The target is wall-associated receptor kinase 5 from Heteroscleromorpha.

Target sequence: MYVAARVSHPNLLRFLGARLEGGMAILTEFMPTSLRALVNRRPRQRLPLEHILSIAIDVGRALNYLHNVTPDPIIHRDLSSANVLLQPSPDGGWLAKVSDYGTTNFQSQLQTENPGSPVYAAPESRNPALQTPKMDIYSFGVLLVEMCS

Starting binder sequence: SIPDGQKDIDPGSKLLEAVQLQLSKKKALRLPLFQYPNGNPVVLIRKEKLKDGEWELKPQKTNTADPNEKSSSMEDIVELLEEAREEIGE

Modelled complex:
Amino acid sequence: MYVAARVSHPNLLRFLGARLEGGMAILTEFMPTSLRALVNRRPRQRLPLEHILSIAIDVGRALNYLHNVTPDPIIHRDLSSANVLLQPSPDGGWLAKVSDYGTTNFQSQLQTENPGSPVYAAPESRNPALQTPKMDIYSFGVLLVEMCS
Amino acid sequence: SIPDGQKDIDPGSKLLEAVQLQLSKKKALRLPLFQYPNGNPVVLIRKEKLKDGEWELKPQKTNTADPNEKSSSMEDIVELLEEAREEIGE
Repeated sequence: MYVAARVSHPNLLRFLGARLEGGMAILTEFMPTSLRALVNRRPRQRLPLEHILSIAIDVGRALNYLHNVTPDPIIHRDLSSANVLLQPSPDGGWLAKVSDYGTTNFQSQLQTENPGSPVYAAPESRNPALQTPKMDIYSFGVLLVEMCS
Repeated sequence: SIPDGQKDIDPGSKLLEAVQLQLSKKKALRLPLFQYPNGNPVVLIRKEKLKDGEWELKPQKTNTADPNEKSSSMEDIVELLEEAREEIGE
């Protein structure tokens, strides 16, 4: 069973199901854009302060939920602006949802030989014994700096 | 001038980048990015208030990769951000 099938939160990308016929396919709710797409268009427009904080709070709430799942807390391990999906909010801002939290991304966390390629990865990600919710907190801080740049 | 938070981390650390979100005339959210002497990065998240012409550095939970430093929980960070949002334009 996928981790995504066991959790539910307004700021987590909703898992809808999996198709096993003819190969594995994961079905999720549609989101029209991502934070990376939004900030990559930024050479022409900075995010308003209220949007930055609203997105950050949404992402933080999603991570807080994952970190408090019982009996086994969930560590995202791969938080980045590409994994923050956005849709327009009725009040004029953005509703943010975190994606790819269900993989427990074993292969991408085996960066034992990488000389610092991922900007978001905490230094302890190279040592499985040190993997705690603090990994996501570090990535969150970097993401927040990215939104402000 | 706004303090960069150097005093809250290893003295040999190097400031890489700092951003500031001005919430109101007298309140700001600061996000300095440091590099420890061992090369490890750390990001601080601080809410600060201007008092008598000087930025007053408040004790804050921080998000840090350093296992020897106390770090904030996501709950603490969310609360700090929620407070900052309420203080926009205050």

All structures here are computed, so every effect on binding is a prediction, not a measurement.

What happens when the binder's helix takes L81Q and A84M? L81 rests against the target's A56, I57 and F140, while A84 grazes target L53. Predicted affinity is far lower, and the variant cannot be placed reliably on the target. A polar amide probably suits this hydrophobic patch poorly, though the larger methionine may contribute.

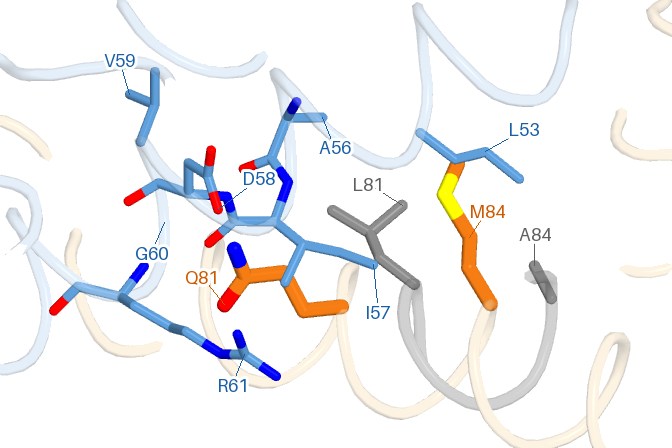
L81Q and A84M overlaid on the earlier pose near target L53, A56 and I57, with old side chains gray, new ones orange and target residues blue. Each close-up shows one of several predicted models, with close polar atoms joined by dashes; a bond that most other predictions lack is treated as absent in the text.

How does the binder fare with V78I and L81K? V78 lies against the target's G60 and R61, a helical turn from L81 and its hydrophobic patch. This variant is predicted to bind far worse and has no dependable binding position. Burying lysine's charge is the likely cost, but V78I is not tested separately.

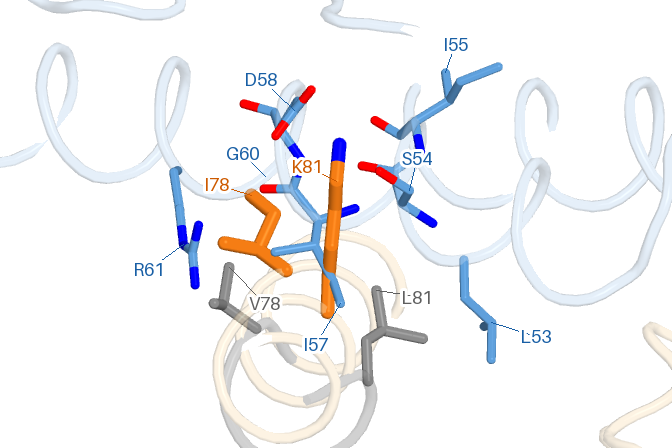
V78I and L81K overlaid on the earlier pose near target I57, G60 and R61.

What do V19Q and L44F do in the binder's strands? V19 touches the target's V145 and C148, and L44 makes no lasting contact. The modelled interface improves, and both mutations are carried forward. Q19 keeps valine's partners and also reaches target S149, while binder V43 gains target Y138. Glutamine's length and polar tip may suit the serine, but F44, still away from the target, could help indirectly.

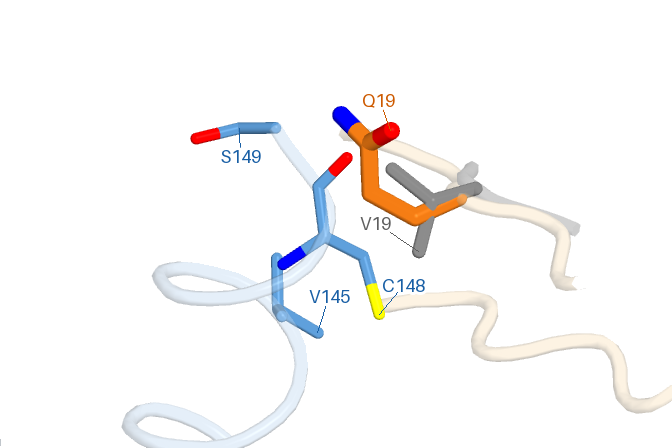
V19Q with target V145, C148 and S149.

How do M74Q and I77L compare with this new best design? Binder M74 spans the target's G60, L63, N64 and F140, and I77 also meets F140. The modelled interaction gets much weaker. L77 still touches F140, but Q74 does not, and binder Q19 and V43 lose contacts too. An amide in place of methionine's hydrophobic end is a plausible cause, although I77L may share responsibility.

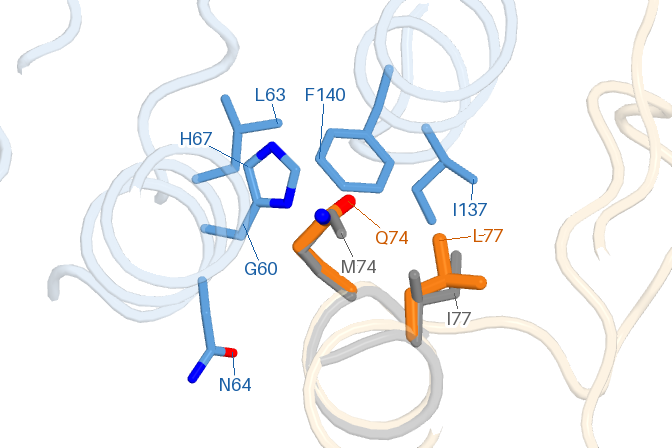
M74Q and I77L with target G60, L63, N64 and F140.

What follows from Q19L with T64Y? Binder Q19 contacts the target's V145, C148 and S149, while T64, in a loop, brushes target K134. The predicted effect is negative. L19 gives up S149, and Y64 only skims target I137. Binder P41 and V43 also trade contacts, with P41 gaining a backbone hydrogen bond to target Y138. Losing the serine may matter, but the tyrosine's part is unresolved.

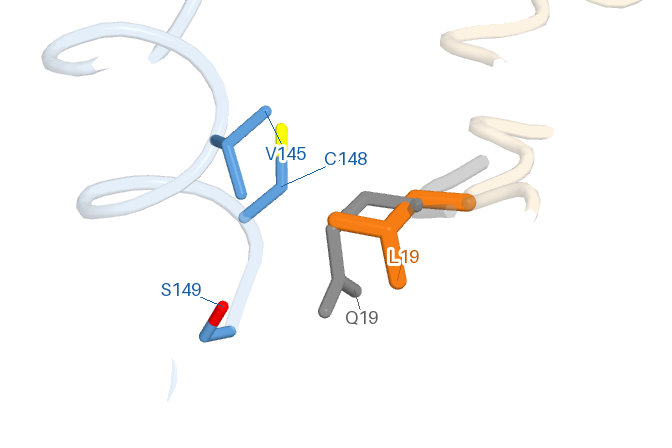
Q19L with target V145, C148 and S149.

What about M74I with E75D? Binder M74 covers the target's G60, L63, N64 and F140, and E75 makes a backbone hydrogen bond with N64. Predicted affinity is lower. I74 keeps methionine's partners and adds target I137, but D75 loses the hydrogen bond and binder V78 leaves target R61. Isoleucine's branching or aspartate's weaker preference for helices might disturb the fit.

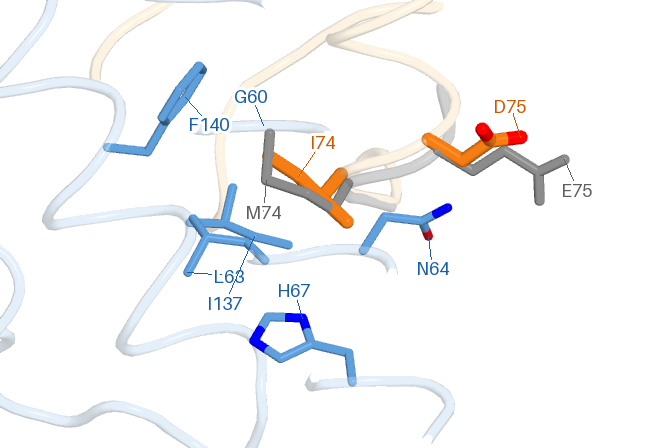
M74I and E75D with target G60, L63, N64, I137 and F140.

Where do V42I and V43E lead? On a binder strand, V42 grazes the target's Y138, while V43 sits against Y138 and G141. The modelled interface deteriorates. Neither new residue holds a contact, the binder moves, and its Q19 and L21 lose partners. Target glycine leaves a shallow surface that probably suits valine better than a charged glutamate, though V42I may contribute.

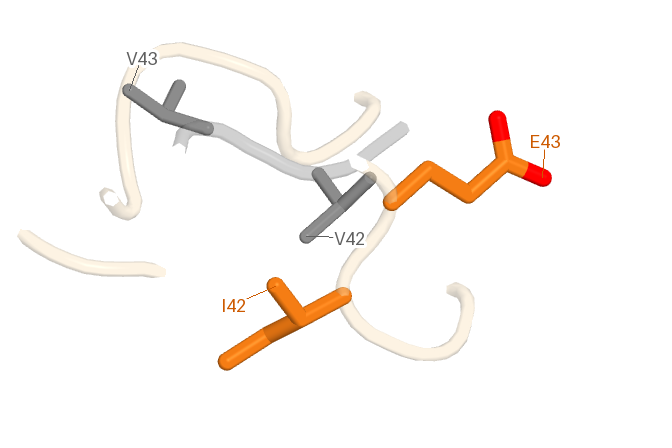
V42I and V43E, with the old binder overlaid on the new pose and no target residue close enough to draw.

What does L81E do by itself? The binder's leucine nestles among the target's A56, I57 and F140. Predicted affinity is far lower, and no reliable arrangement of the complex emerges. This lone mutation shows that position 81 matters in its own right. A carboxylate would probably have to shed water here with no charged partner to compensate.

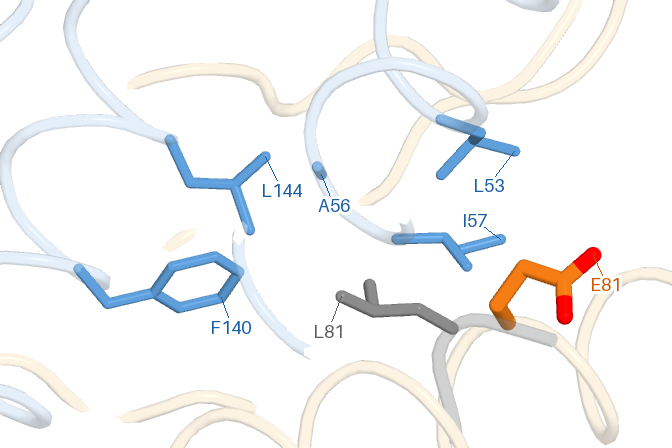
L81E overlaid on the earlier pose near target A56, I57 and F140.

How does Q19T fare alongside A65E? Binder Q19 reaches the target's V145, C148 and S149, and loop residue A65 lightly touches target E124. The variant is predicted to bind worse. T19 retains only C148, and E65 finds no lasting partner. Threonine may be too short, or the new negative charge may be unwelcome near E124.

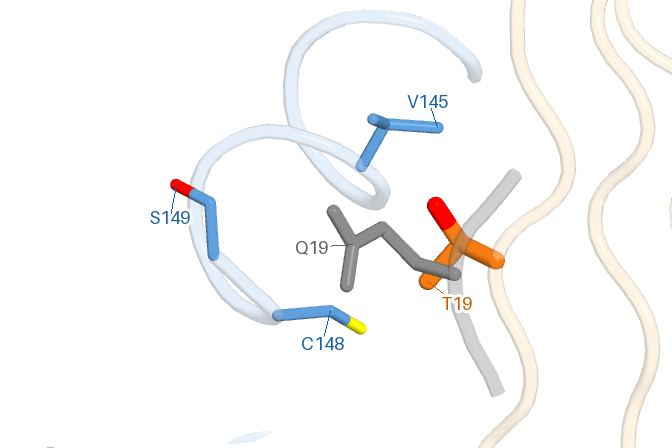
Q19T with target V145, C148 and S149.

What is the effect of L81Y? Binder L81 again starts against the target's A56, I57 and F140. The modelled interaction gets much weaker. Y81 keeps A56 and I57 and reaches target L53 and L144, but loses F140, while binder Q19, L23 and V43 each lose a contact. The bulky ring and its hydroxyl seem to fit poorly, suggesting that this site needs the right shape as well as hydrophobicity.

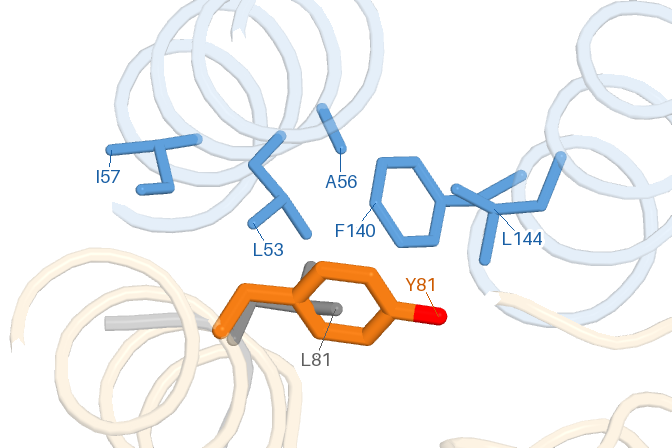
L81Y with target L53, A56, I57, F140 and L144.

What comes of A84D alone? This alanine on the binder's helix only brushes the target's L53. The predicted effect is strongly negative, leaving the binder without a trustworthy position on the target. Aspartate probably brings charge too near a hydrophobic surface, and may also destabilize the helix. Even a lightly touching residue can be hard to replace.

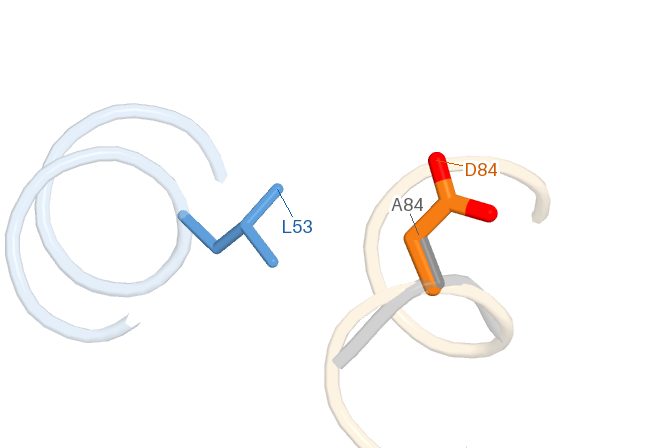
A84D with target L53.

How do A65K and I77M work together? Binder A65 skims the target's E124, and I77 leans on target F140. The modelled interface deteriorates. K65 picks up target Y138, but M77 keeps only a faint touch on F140. Binder I45 also loses F140, Q19 loses target S149, and E75 loses its hydrogen bond to target N64. These losses may outweigh lysine's gain, though neither mutation is isolated.

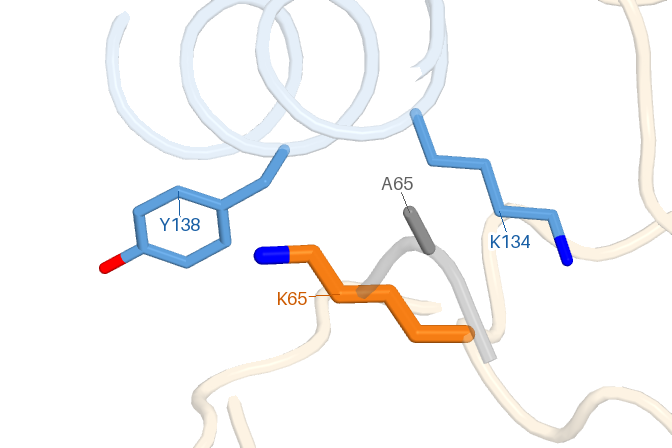
A65K near target K134 and Y138, with the old binder overlaid on the new pose.

What happens with leucines from P41L and V43L? Binder P41 touches the target's P123 and Y138, and V43 touches Y138 and G141. Predicted affinity is lower. The binder repositions, with L41 keeping only Y138 and L43 moving to target L144, while Q19 loses V145, C148 and S149 on the target. Larger side chains may keep this strand from lying close.

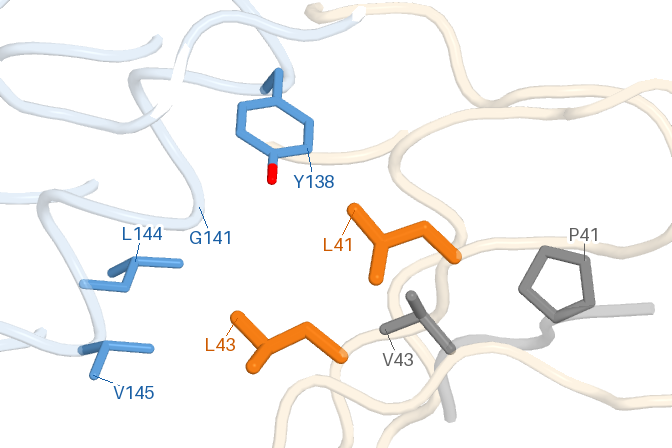
P41L and V43L near target Y138, G141 and L144, with the old binder overlaid on the new pose.

And V43K on its own? The binder's valine lies over the target's Y138 and G141. The variant is predicted to bind worse. K43 has no stable contact, and as the binder resettles, its Q19 loses target V145 and C148 and its L31 loses target L144. Together with the glutamate and leucine variants, this suggests that position 43 favors a compact, nonpolar side chain.

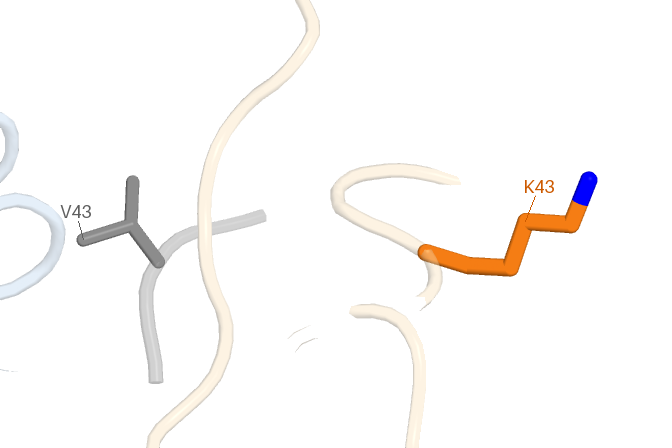
V43K, with the old binder overlaid on the new pose and no target residue close enough to draw.

What results from Q20Y and E82Q? Binder Q20 has no regular partner on the target, whereas E82 touches target I57 and forms a salt bridge with target R61. The modelled interaction gets weaker. Q82 keeps I57 but cannot form the salt bridge, Y20 gains no contact, and binder Q19 loses target S149. The missing charge pair is the likeliest explanation, though an indirect effect of Y20 remains possible.

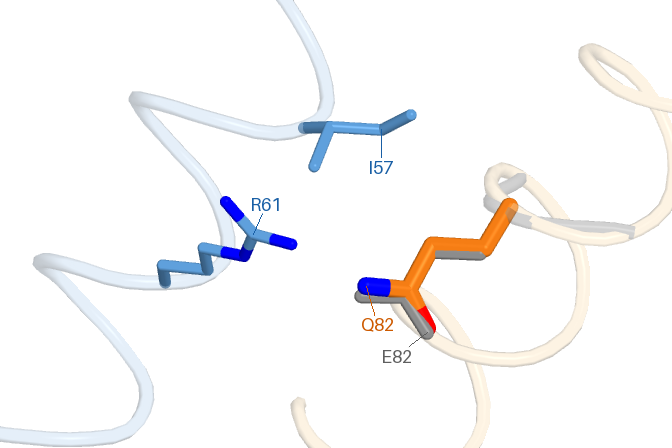
E82Q with target I57 and R61.

How does Q19V, restoring the starting residue, fare with P41S? Binder Q19 meets the target's V145, C148 and S149, and P41 meets target P123 and Y138. The predicted effect is negative. V19 loses S149, S41 loses P123, and binder V43 lets go of Y138. Valine's shorter reach or the loss of proline's rigid ring could each be responsible.

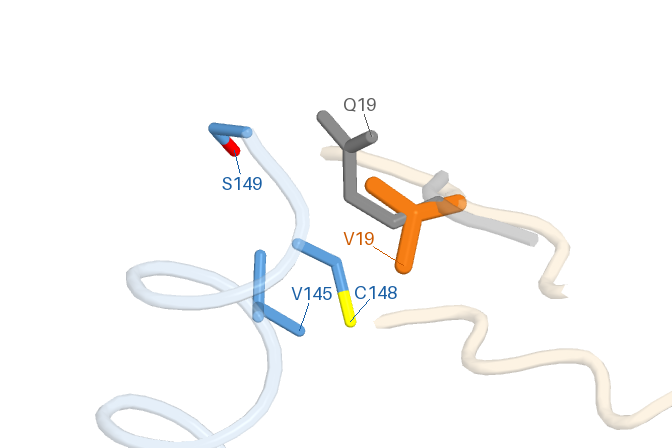
Q19V with target V145, C148 and S149.

What does P41L do without a companion mutation? The binder's proline sits against the target's P123 and Y138. Predicted affinity is lower. L41 keeps only Y138, and the binder shifts so that its F34 gains Y138 while its Q19 loses target V145, C148 and S149. Since the serine variant also loses P123, proline's particular shape and backbone constraint probably help seat this strand.

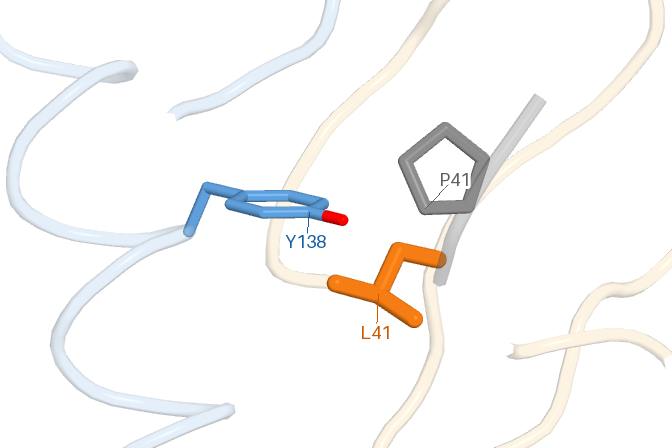
P41L near target Y138, with the old binder overlaid on the new pose.

Where do Q22N and N63L take the design? Binder Q22 grazes the target's L49, and binder N63, on another strand, grazes target K134 and Y138. The modelled interaction gets stronger, and both mutations join the best design so far. N22 still only brushes L49, but the new leucine settles against target I137. That hydrophobic pairing is the likely gain, although it is not isolated, and it comes as binder I45 and V78 lose target F140 and R61, respectively.

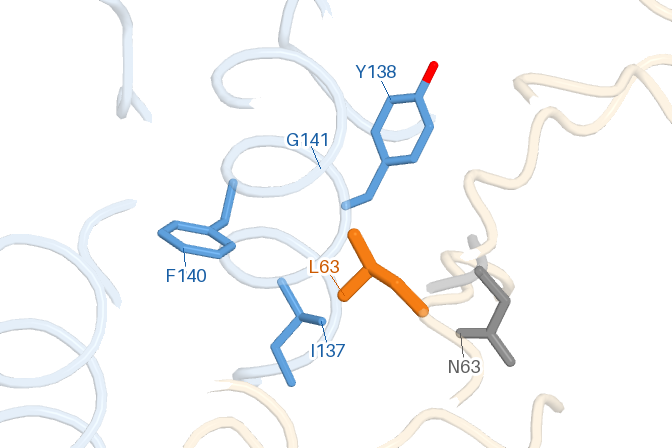
N63L near target I137, Y138 and F140, with the old binder overlaid on the new pose.

What does Q6F do on this background? Q6 lies in a binder loop with no persistent target contact. The variant is predicted to bind better, and the mutation is kept. F6 makes no lasting contact either, but binder A65 now rests against target K134, and binder D66 forms a backbone hydrogen bond with that lysine. The effect appears indirect, and the contacts do not reveal how it arises.

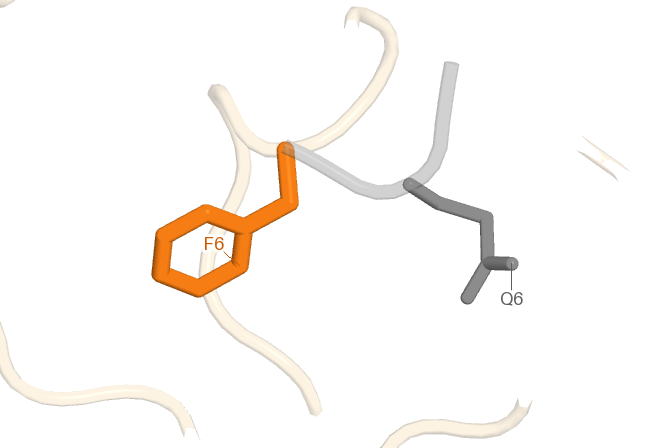
Q6F, with no target residue close enough to draw.

The best design overall carries Q6F, V19Q, Q22N, L44F and N63L. It is predicted to bind far better than the starting binder, and its interface is modelled with confidence.

Final binder sequence: SIPDGFKDIDPGSKLLEAQQLNLSKKKALRLPLFQYPNGNPVVFIRKEKLKDGEWELKPQKTLTADPNEKSSSMEDIVELLEEAREEIGE

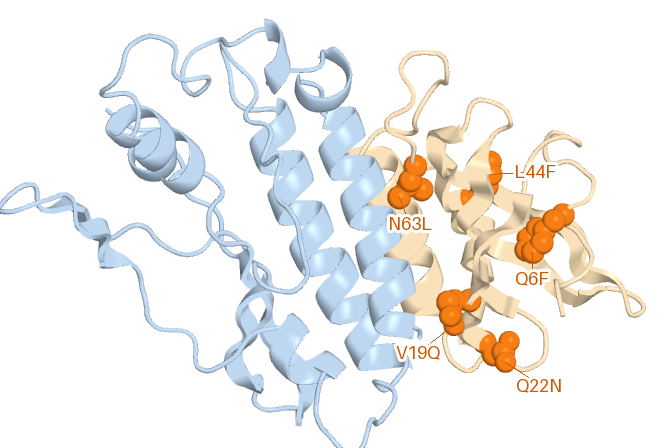
The final complex, with the target pale blue, the binder pale orange and side chains that differ from the start as orange spheres.

The predictions favor a binder that covers this target's helices with closely fitting nonpolar side chains. On the binder's helix, they favor leucine at 81 against target A56, I57 and F140, methionine at 74 and isoleucine at 77 around F140, and a small alanine at 84. Glutamate at 82 supplies a salt bridge to target R61.

On the binder's strands, the predictions favor proline at 41 and valine at 43 by target Y138 and G141. Glutamine at 19, reaching target S149, and leucine at 63, meeting target I137, also look favorable, although each arrived with another mutation. Binder L21, L23 and I88 cover target L49, and the loop around binder D66 engages target K134, but those residues were never varied. Phenylalanine at 6 appears to help from outside the interface.

The predictions argue against charge at binder positions 43, 81 and 84, tyrosine at 81 and leucine at 41. Less certainly, they also disfavor polar residues at 74 and 81, a larger side chain at 43 and removing the charge at 82.